The target is a sulfhydryl oxidase, with the sequence: MHSGCPLNRRELGRASWAFLHTMAAFYPEEATPEKQKEMEEFMWTFASVYPCGYCGDTTWQEMMRHPPQVKTRSEFTQWMCELHNEVNDRLGKEQFDCSKVEERWRTGPPDGSCK

The starting binder is a nanobody, numbered sequentially along its chain: QVQLVESGGGLVQAGGSLRLSCAASGYTGSYYAMGWFRQAPGKEREGVAAMNEDGGSILYADSVKGRFTISRDKGKNTVYLQMDSLKPEDTATYYCAAWLKLPGGRISLQWGQGTQVTVSS

Folding the sequences together gives this model.
Amino acid sequence: MHSGCPLNRRELGRASWAFLHTMAAFYPEEATPEKQKEMEEFMWTFASVYPCGYCGDTTWQEMMRHPPQVKTRSEFTQWMCELHNEVNDRLGKEQFDCSKVEERWRTGPPDGSCK
Amino acid sequence: QVQLVESGGGLVQAGGSLRLSCAASGYTGSYYAMGWFRQAPGKEREGVAAMNEDGGSILYADSVKGRFTISRDKGKNTVYLQMDSLKPEDTATYYCAAWLKLPGGRISLQWGQGTQVTVSS
């Protein structure tokens, strides 16, 4: 990120997805009912306030089709990856392998290259 | 306590029409949006149509565009789903949904009890 310059749409999207995936990767292994409600409400709120209307509308539409899965970390990380892939598919972007979400967003590669 | 009451479901022949209604009560704060989901036996619940409070954003599932129309009454927390050119694939339980604005800006999603729509060949 260049100092003093606002993020463009692409850069904001990357930062936002990095946050969302990381948030999901550190979600409780099994969430309490209260945490489940909180996270569900967060996801709908996030989409409703996202500062790119088309981007937020696209995310909201996909969440209508596939509501947030928030009972466990495993469900939430998979749901987040699938959501991102649906958005990427609409944009003609490459798909991410959702079996790799823990490595990608929490633990890093097994060879330790991320230190 | 929020209550969402659906009405208007029933049995109809393919090509026919139905109009669903959903009235919300028991919440004195603001609504972000209202809409409709549906679920057929053995399938996931899917979004059908939604409309934000000021009417500026209307969303439809691709499978219903051009056939279904969501609308609302001014001054009431009531939404309607006009379903035209119905197909057997539209057979499902239809649920009203309301996205409430809670204090602090959080969104709470509330559901109705559902109304059955059956479209026969």

All structures and outcomes here come from computation, not from experiment.

## Step 1: A50→L and I107→G

Together, A50→L and I107→G leave the nanobody a weaker predicted binder than the starting design, which remains the reference, the best design so far. There, binder A50 lies against target W60 and M64, while binder I107 rests on target W44 and T45 and makes a backbone hydrogen bond to T45. The variant cannot be placed reliably, so its contacts are unknown. Crowding at 50 and lost nonpolar surface at 107 are both plausible causes.

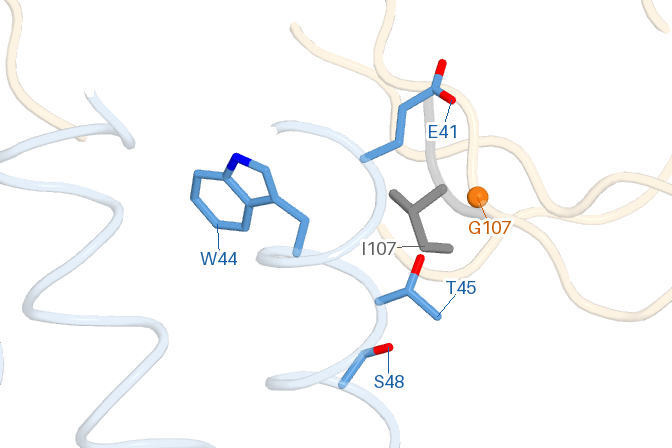
Binder change I107→G beside target E41, W44, T45 and S48, with the old side chain gray, the new one orange and target residues blue. In every panel, a dashed line is a polar contact in that particular model; only those that persist from model to model count as bonds in the text.

## Step 2: Y32→H and I107→V

In predicted binding, the variant with Y32→H and I107→V is essentially unchanged, and the reference stays. In CDR1, histidine keeps the tyrosine's contact with target W60 but not with S48. In CDR3, valine preserves the packing on target W44 and T45 and the backbone hydrogen bond, suggesting that a slightly smaller branched hydrocarbon can stand in for isoleucine.

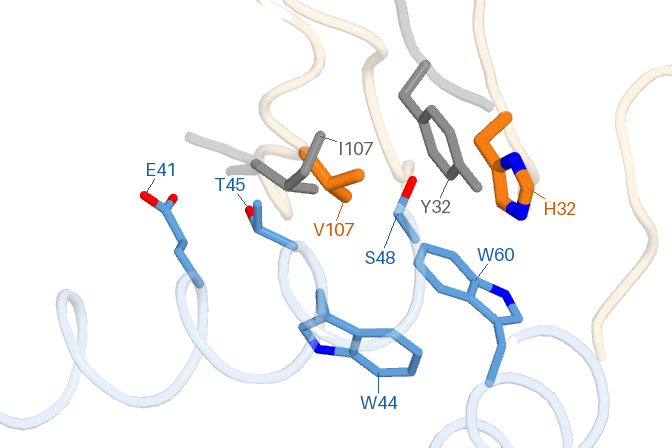
Binder changes I107→V and Y32→H with target E41, W44, T45, S48 and W60.

## Step 3: W99→L and L109→V

If W99→L and L109→V are made, the reference is expected to be matched as a binder, so the pair is set aside. Binder L99 still meets target W44 but lacks the tryptophan's reach to W60. Binder V109 adds packing on target E40 and E41 to the existing W44 contact, along with backbone hydrogen bonds to K37 and E41. The backbone bond from binder G47 moves from target M64 to R65. Gains and losses may cancel.

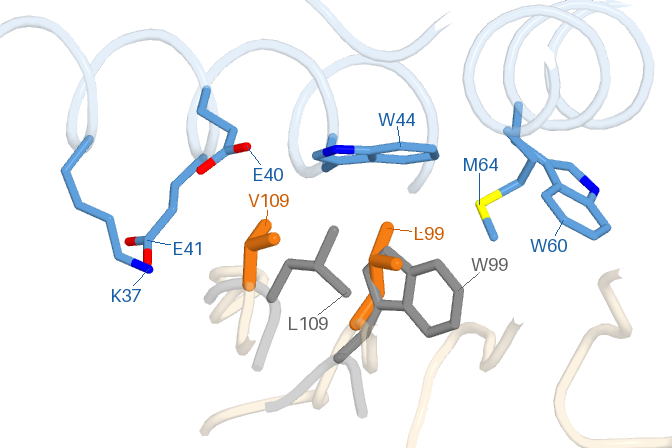
Binder changes L109→V and W99→L with target K37, E40, E41, W44, W60 and M64.

## Step 4: A50→K and Q110→E

A50→K with Q110→E gives an about equally good binder in the model, and neither is kept. The lysine touches target W60 but no longer M64, and binder residue 110 loses a marginal contact with target K37. The pose shifts: binder S57 gains a hydrogen bond to target D57, and binder D62 a salt bridge to target R65. Binder F37 moves from target M64 to W44, while binder I107 loses its W44 packing and its backbone bond to T45. The new polar contacts appear only to offset these losses.

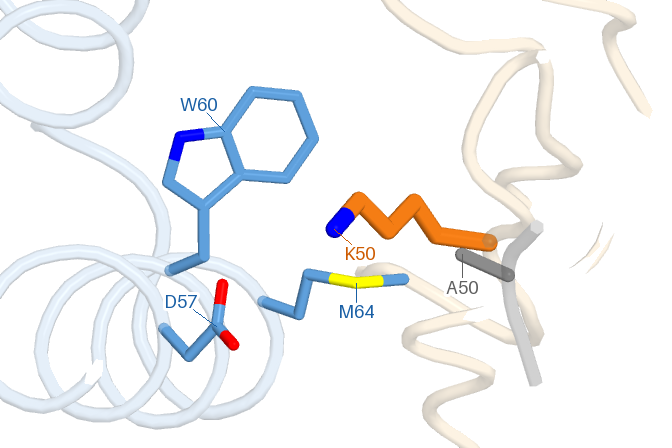
Binder change A50→K with target D57, W60 and M64.

## Step 5: I58→L

As a predicted binder, the I58→L variant is improved, and it becomes the reference. Isoleucine at this CDR2 position has no consistent contact with the target, whereas leucine lies against target W60 and makes a backbone hydrogen bond to Q61. The two side chains are isomers, so the gain probably comes from shape: branching one carbon farther from the backbone may let this segment settle closer to the target helix.

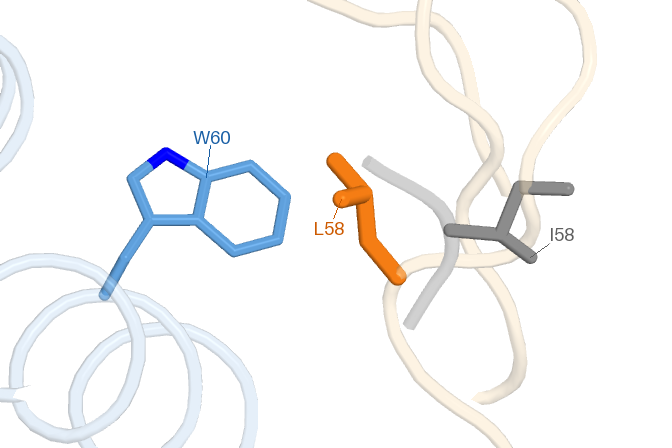
Binder change I58→L beside target W60.

## Step 6: I107→T

If I107→T is made, the reference is predicted to remain the better binder. Threonine keeps the backbone hydrogen bond to target T45 and adds another bond to it, but gives up isoleucine's packing on W44, T45 and S48. Binder Y32 also loses target S48. Threonine is close in shape to the tolerated valine, which points to polarity as the problem: the added hydrogen bond seems not to repay the lost nonpolar contact.

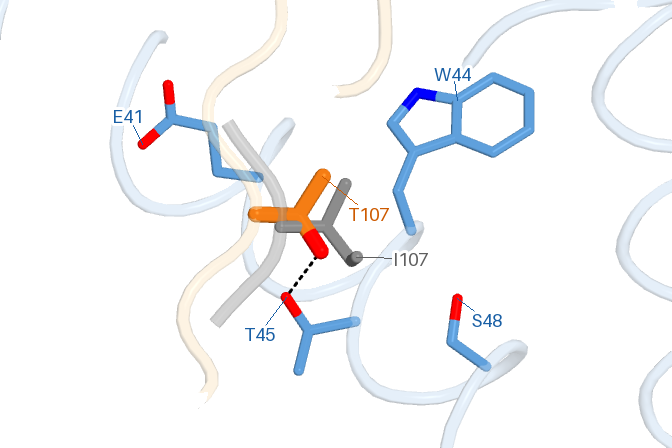
Binder change I107→T with target E41, W44, T45 and S48.

## Step 7: R106→T and I107→V

R106→T and I107→V leave predicted binding about where it was, and the reference stands. The salt bridge from binder R106 to target E41 gives way to a glancing contact with T45. Binder V107 misses target S48 but holds W44, T45 and the backbone bond. The salt bridge apparently contributes little, as is common where water competes for the charges.

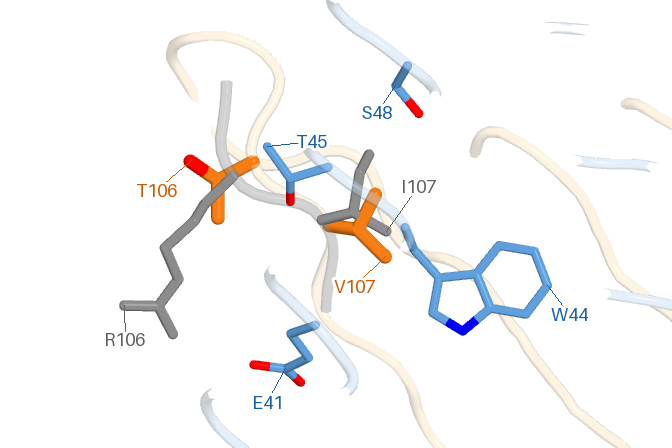
Binder changes I107→V and R106→T with target E41, W44, T45 and S48.

## Step 8: R106→Y

In modelled binding, the R106→Y variant is about level with the reference and is not adopted. Tyrosine only grazes target E41 and T45, and the arginine's salt bridge to E41 is gone. Made alone, this change strengthens the inference that the charge pair is dispensable.

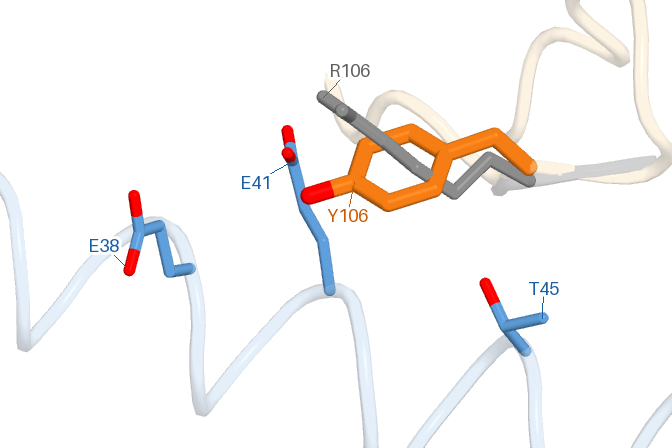
Binder change R106→Y with target E38, E41 and T45.

## Step 9: G105→L and I107→F

With G105→L and I107→F in place, the variant is expected to bind less well than the reference. Binder L105, like the glycine, hardly meets target T45. Binder F107 lies on target W44 and T45 but loses S48 and the backbone hydrogen bond, and binder R106 loses its salt bridge. The ring may hold the loop away from the helix, although a cost at 105 cannot be excluded.

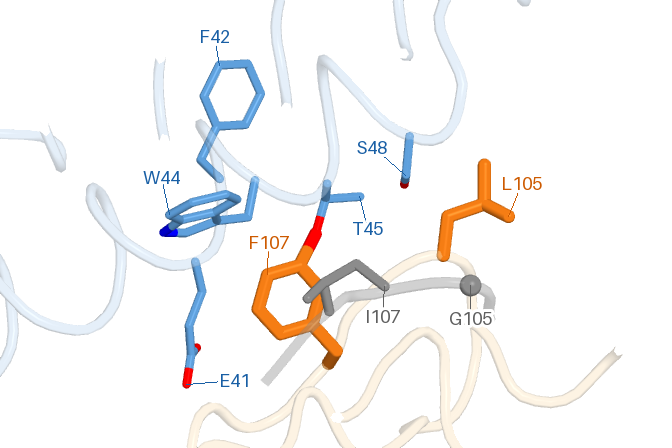
Binder changes I107→F and G105→L with target E41, F42, W44, T45 and S48.

## Step 10: R106→Q and I107→W

R106→Q and I107→W leave a far weaker predicted binder, and both are dropped. They replace the salt bridge partner of target E41 and the side chain resting on target W44, T45 and S48. No dependable pose shows what follows. Since other replacements at 106 are tolerated, excess bulk at 107 is the likelier cause.

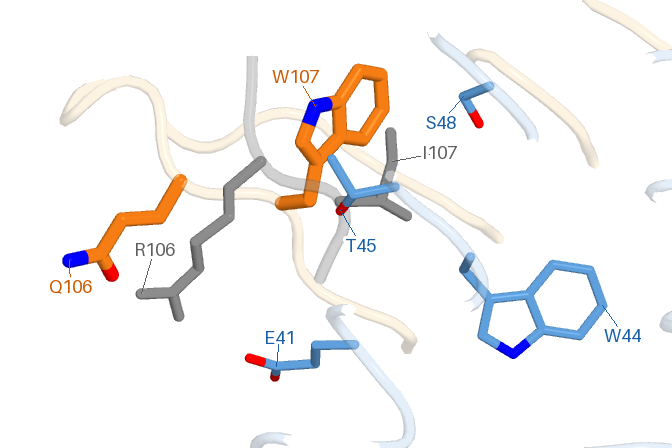
Binder changes I107→W and R106→Q with target E41, W44, T45 and S48.

## Step 11: L59→Y and W99→L

Predicted binding improves with L59→Y and W99→L, and this variant becomes the reference. Binder Y59 covers target Q61 and M64, as the leucine does. Binder L99 keeps target W44 but releases W60 and M64. Binder Y32 also loses target W60, and binder I107 loses its W44 packing and its backbone bond to T45. These contacts do not explain the gain. W99→L also belongs to the neutral pair in step 3, which hints at a benefit from tyrosine's broad ring without isolating it.

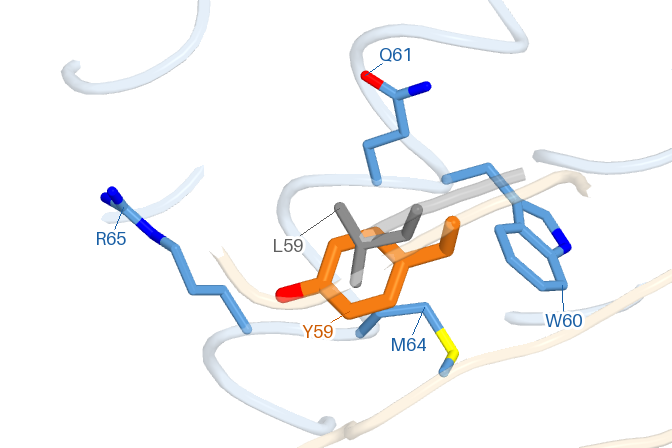
Binder change L59→Y with target W60, Q61, M64 and R65.

## Step 12: L58→F

If L58→F goes ahead, the reference is predicted to stay the better binder. Phenylalanine retains the backbone hydrogen bond to target Q61 but loses leucine's contact with W60, and binder G47 loses its backbone bond to target M64. Hydrophobicity alone thus seems insufficient at 58, where a rigid ring may disturb the neighboring fit.

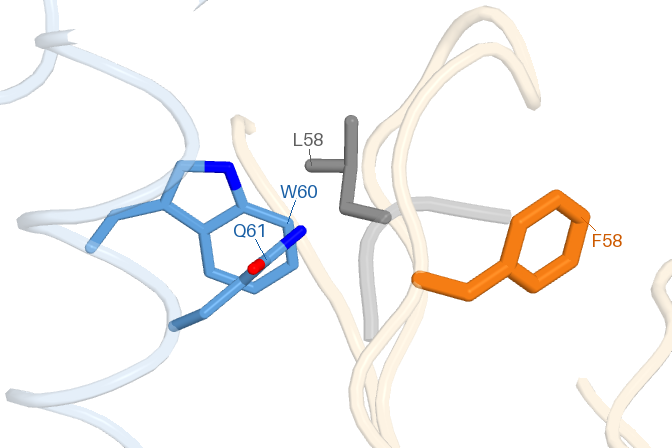
Binder change L58→F with target W60 and Q61.

## Step 13: Y59→I and L109→N

Y59→I and L109→N make the nanobody a much weaker binder in the model, and neither is kept. In the reference, binder Y59 covers target Q61 and M64, while binder L109 meets target E40 and makes backbone hydrogen bonds to K37 and E41. The variant has no trustworthy pose. Removing a ring from one patch and making another polar could each contribute.

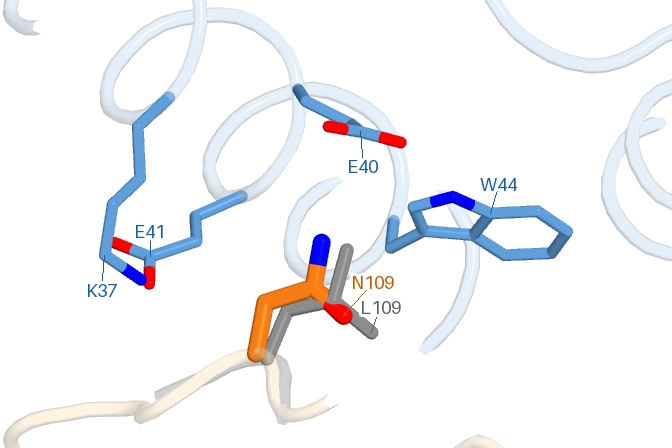
Binder change L109→N, laid onto the earlier design's pose, with target K37, E40, E41 and W44.

## Step 14: L58→N and S108→N

In predicted binding, the variant with L58→N and S108→N is severely impaired, so the reference holds. Binder N58 loses both the packing on target W60 and the backbone bond to Q61. Binder N108 turns a faint contact with target E41 into a hydrogen bond. Asparagine is near leucine in size but polar, so the loss plausibly reflects the need for a nonpolar partner beside W60.

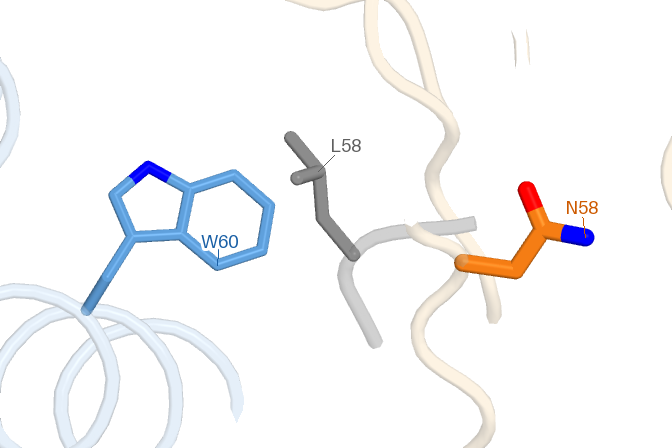
Binder change L58→N beside target W60.

## Step 15: Y32→S and L58→S

If Y32→S and L58→S are made, the reference is expected to remain by far the better binder. Binder S32 only brushes target S48, where tyrosine packs. Binder S58 loses target W60 and the backbone bond, scarcely reaching Q61. Both serines appear too small to fill their sites, and their costs cannot be separated.

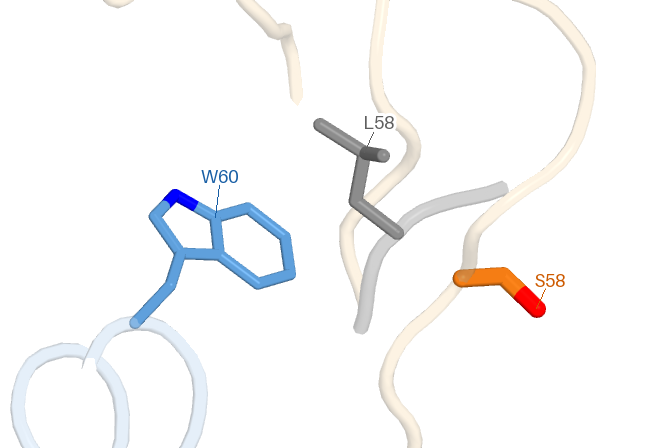
Binder change L58→S beside target W60.

## Step 16: R106→W and L109→V

R106→W and L109→V yield a stronger predicted binder, which becomes the reference. Binder R106 by now makes little contact with target E41, whereas tryptophan hydrogen-bonds to it and spreads over E41, F42 and T45. An indole suits such a mixed surface, offering both a nonpolar face and an NH donor. Binder V109 keeps the backbone bonds and extends its packing from target E40 to E41 and W44. Binder Y59 gains target W60, and binder I107 recovers target W44 and its backbone bond to T45. Either change, or both, may account for the gain.

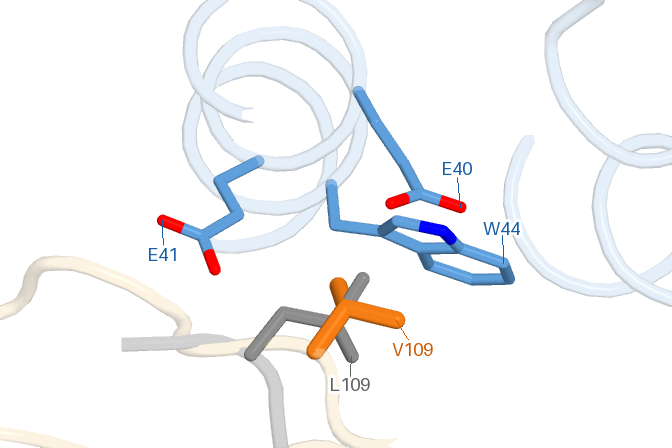
Binder change L109→V with target E40, E41 and W44.

## Step 17: Y59→L and V109→L

Modelled binding is greatly impaired by the reversions Y59→L and V109→L, and neither is carried forward. Binder L59 holds target M64 and R65 but loses W60 and Q61. Binder L109 keeps target K37 and E40 but loses E41 and W44. Binder W106, though unchanged, also lets go of target E41, and binder Y32 of target S48. The contacts therefore seem to depend on one another.

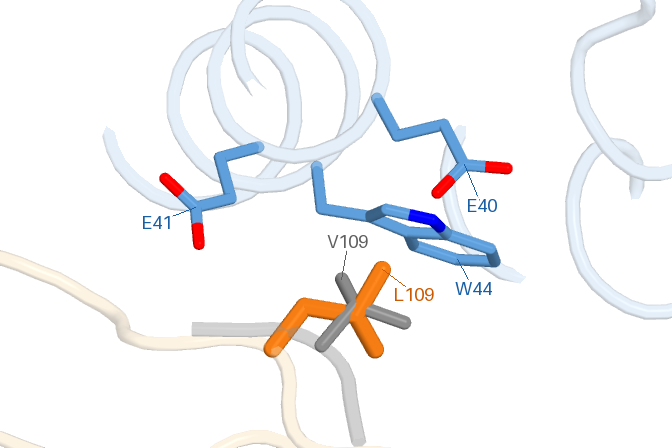
Binder change V109→L with target E40, E41 and W44.

## Step 18: G105→T and S108→I

If G105→T and S108→I go ahead, the variant is predicted to bind far less well than the reference. Binder T105 only skims target T45, while binder I108 packs against target E41, which the serine hardly reaches. Elsewhere, binder Y59 loses target W60 and binder I107 loses target S48. These modest shifts do not fully explain the drop, though two more β-branched residues may strain CDR3.

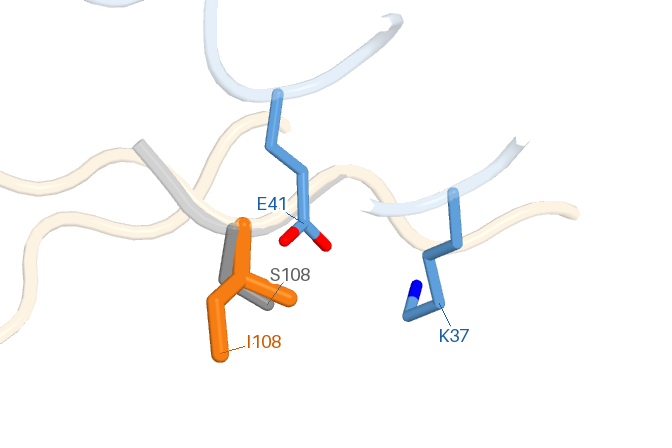
Binder change S108→I with target K37 and E41.

## What the target favors

The best design is that of step 16, which carries I58→L, L59→Y, W99→L, R106→W and L109→V. It is predicted to bind far better than the start, with moderate confidence in the modelled interface.

Its sequence is: QVQLVESGGGLVQAGGSLRLSCAASGYTGSYYAMGWFRQAPGKEREGVAAMNEDGGSLYYADSVKGRFTISRDKGKNTVYLQMDSLKPEDTATYYCAALLKLPGGWISVQWGQGTQVTVSS

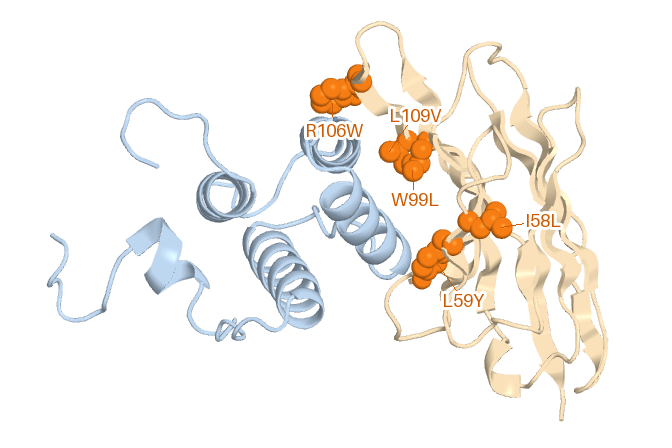
The whole final complex, with the target pale blue, the binder pale orange and side chains that differ from the start as orange spheres.

The predictions favor a binder that covers two helical patches with closely fitted, mostly nonpolar side chains. Around target W60 and M64, binder A33, F37, A50 and Y59 supply packing, and G47 a backbone hydrogen bond. Tyrosine is favored at 59, although it is only ever changed alongside another residue. Leucine fares best of the residues tried at 58, even though its direct contacts are not evident in the final model.

Along the target helix from K37 to S48, the predictions favor isoleucine or valine at binder 107, and tryptophan at 106 combined with valine at 109. Leucine suffices at 99, while binder Y32 rests on target S48 and binder W111 hydrogen-bonds to target E40. They disfavor polar or aromatic side chains at 58 and 107, and threonine at 105 combined with isoleucine at 108. Added hydrogen bonds and salt bridges bring no predicted gain in the variants that give up nonpolar packing.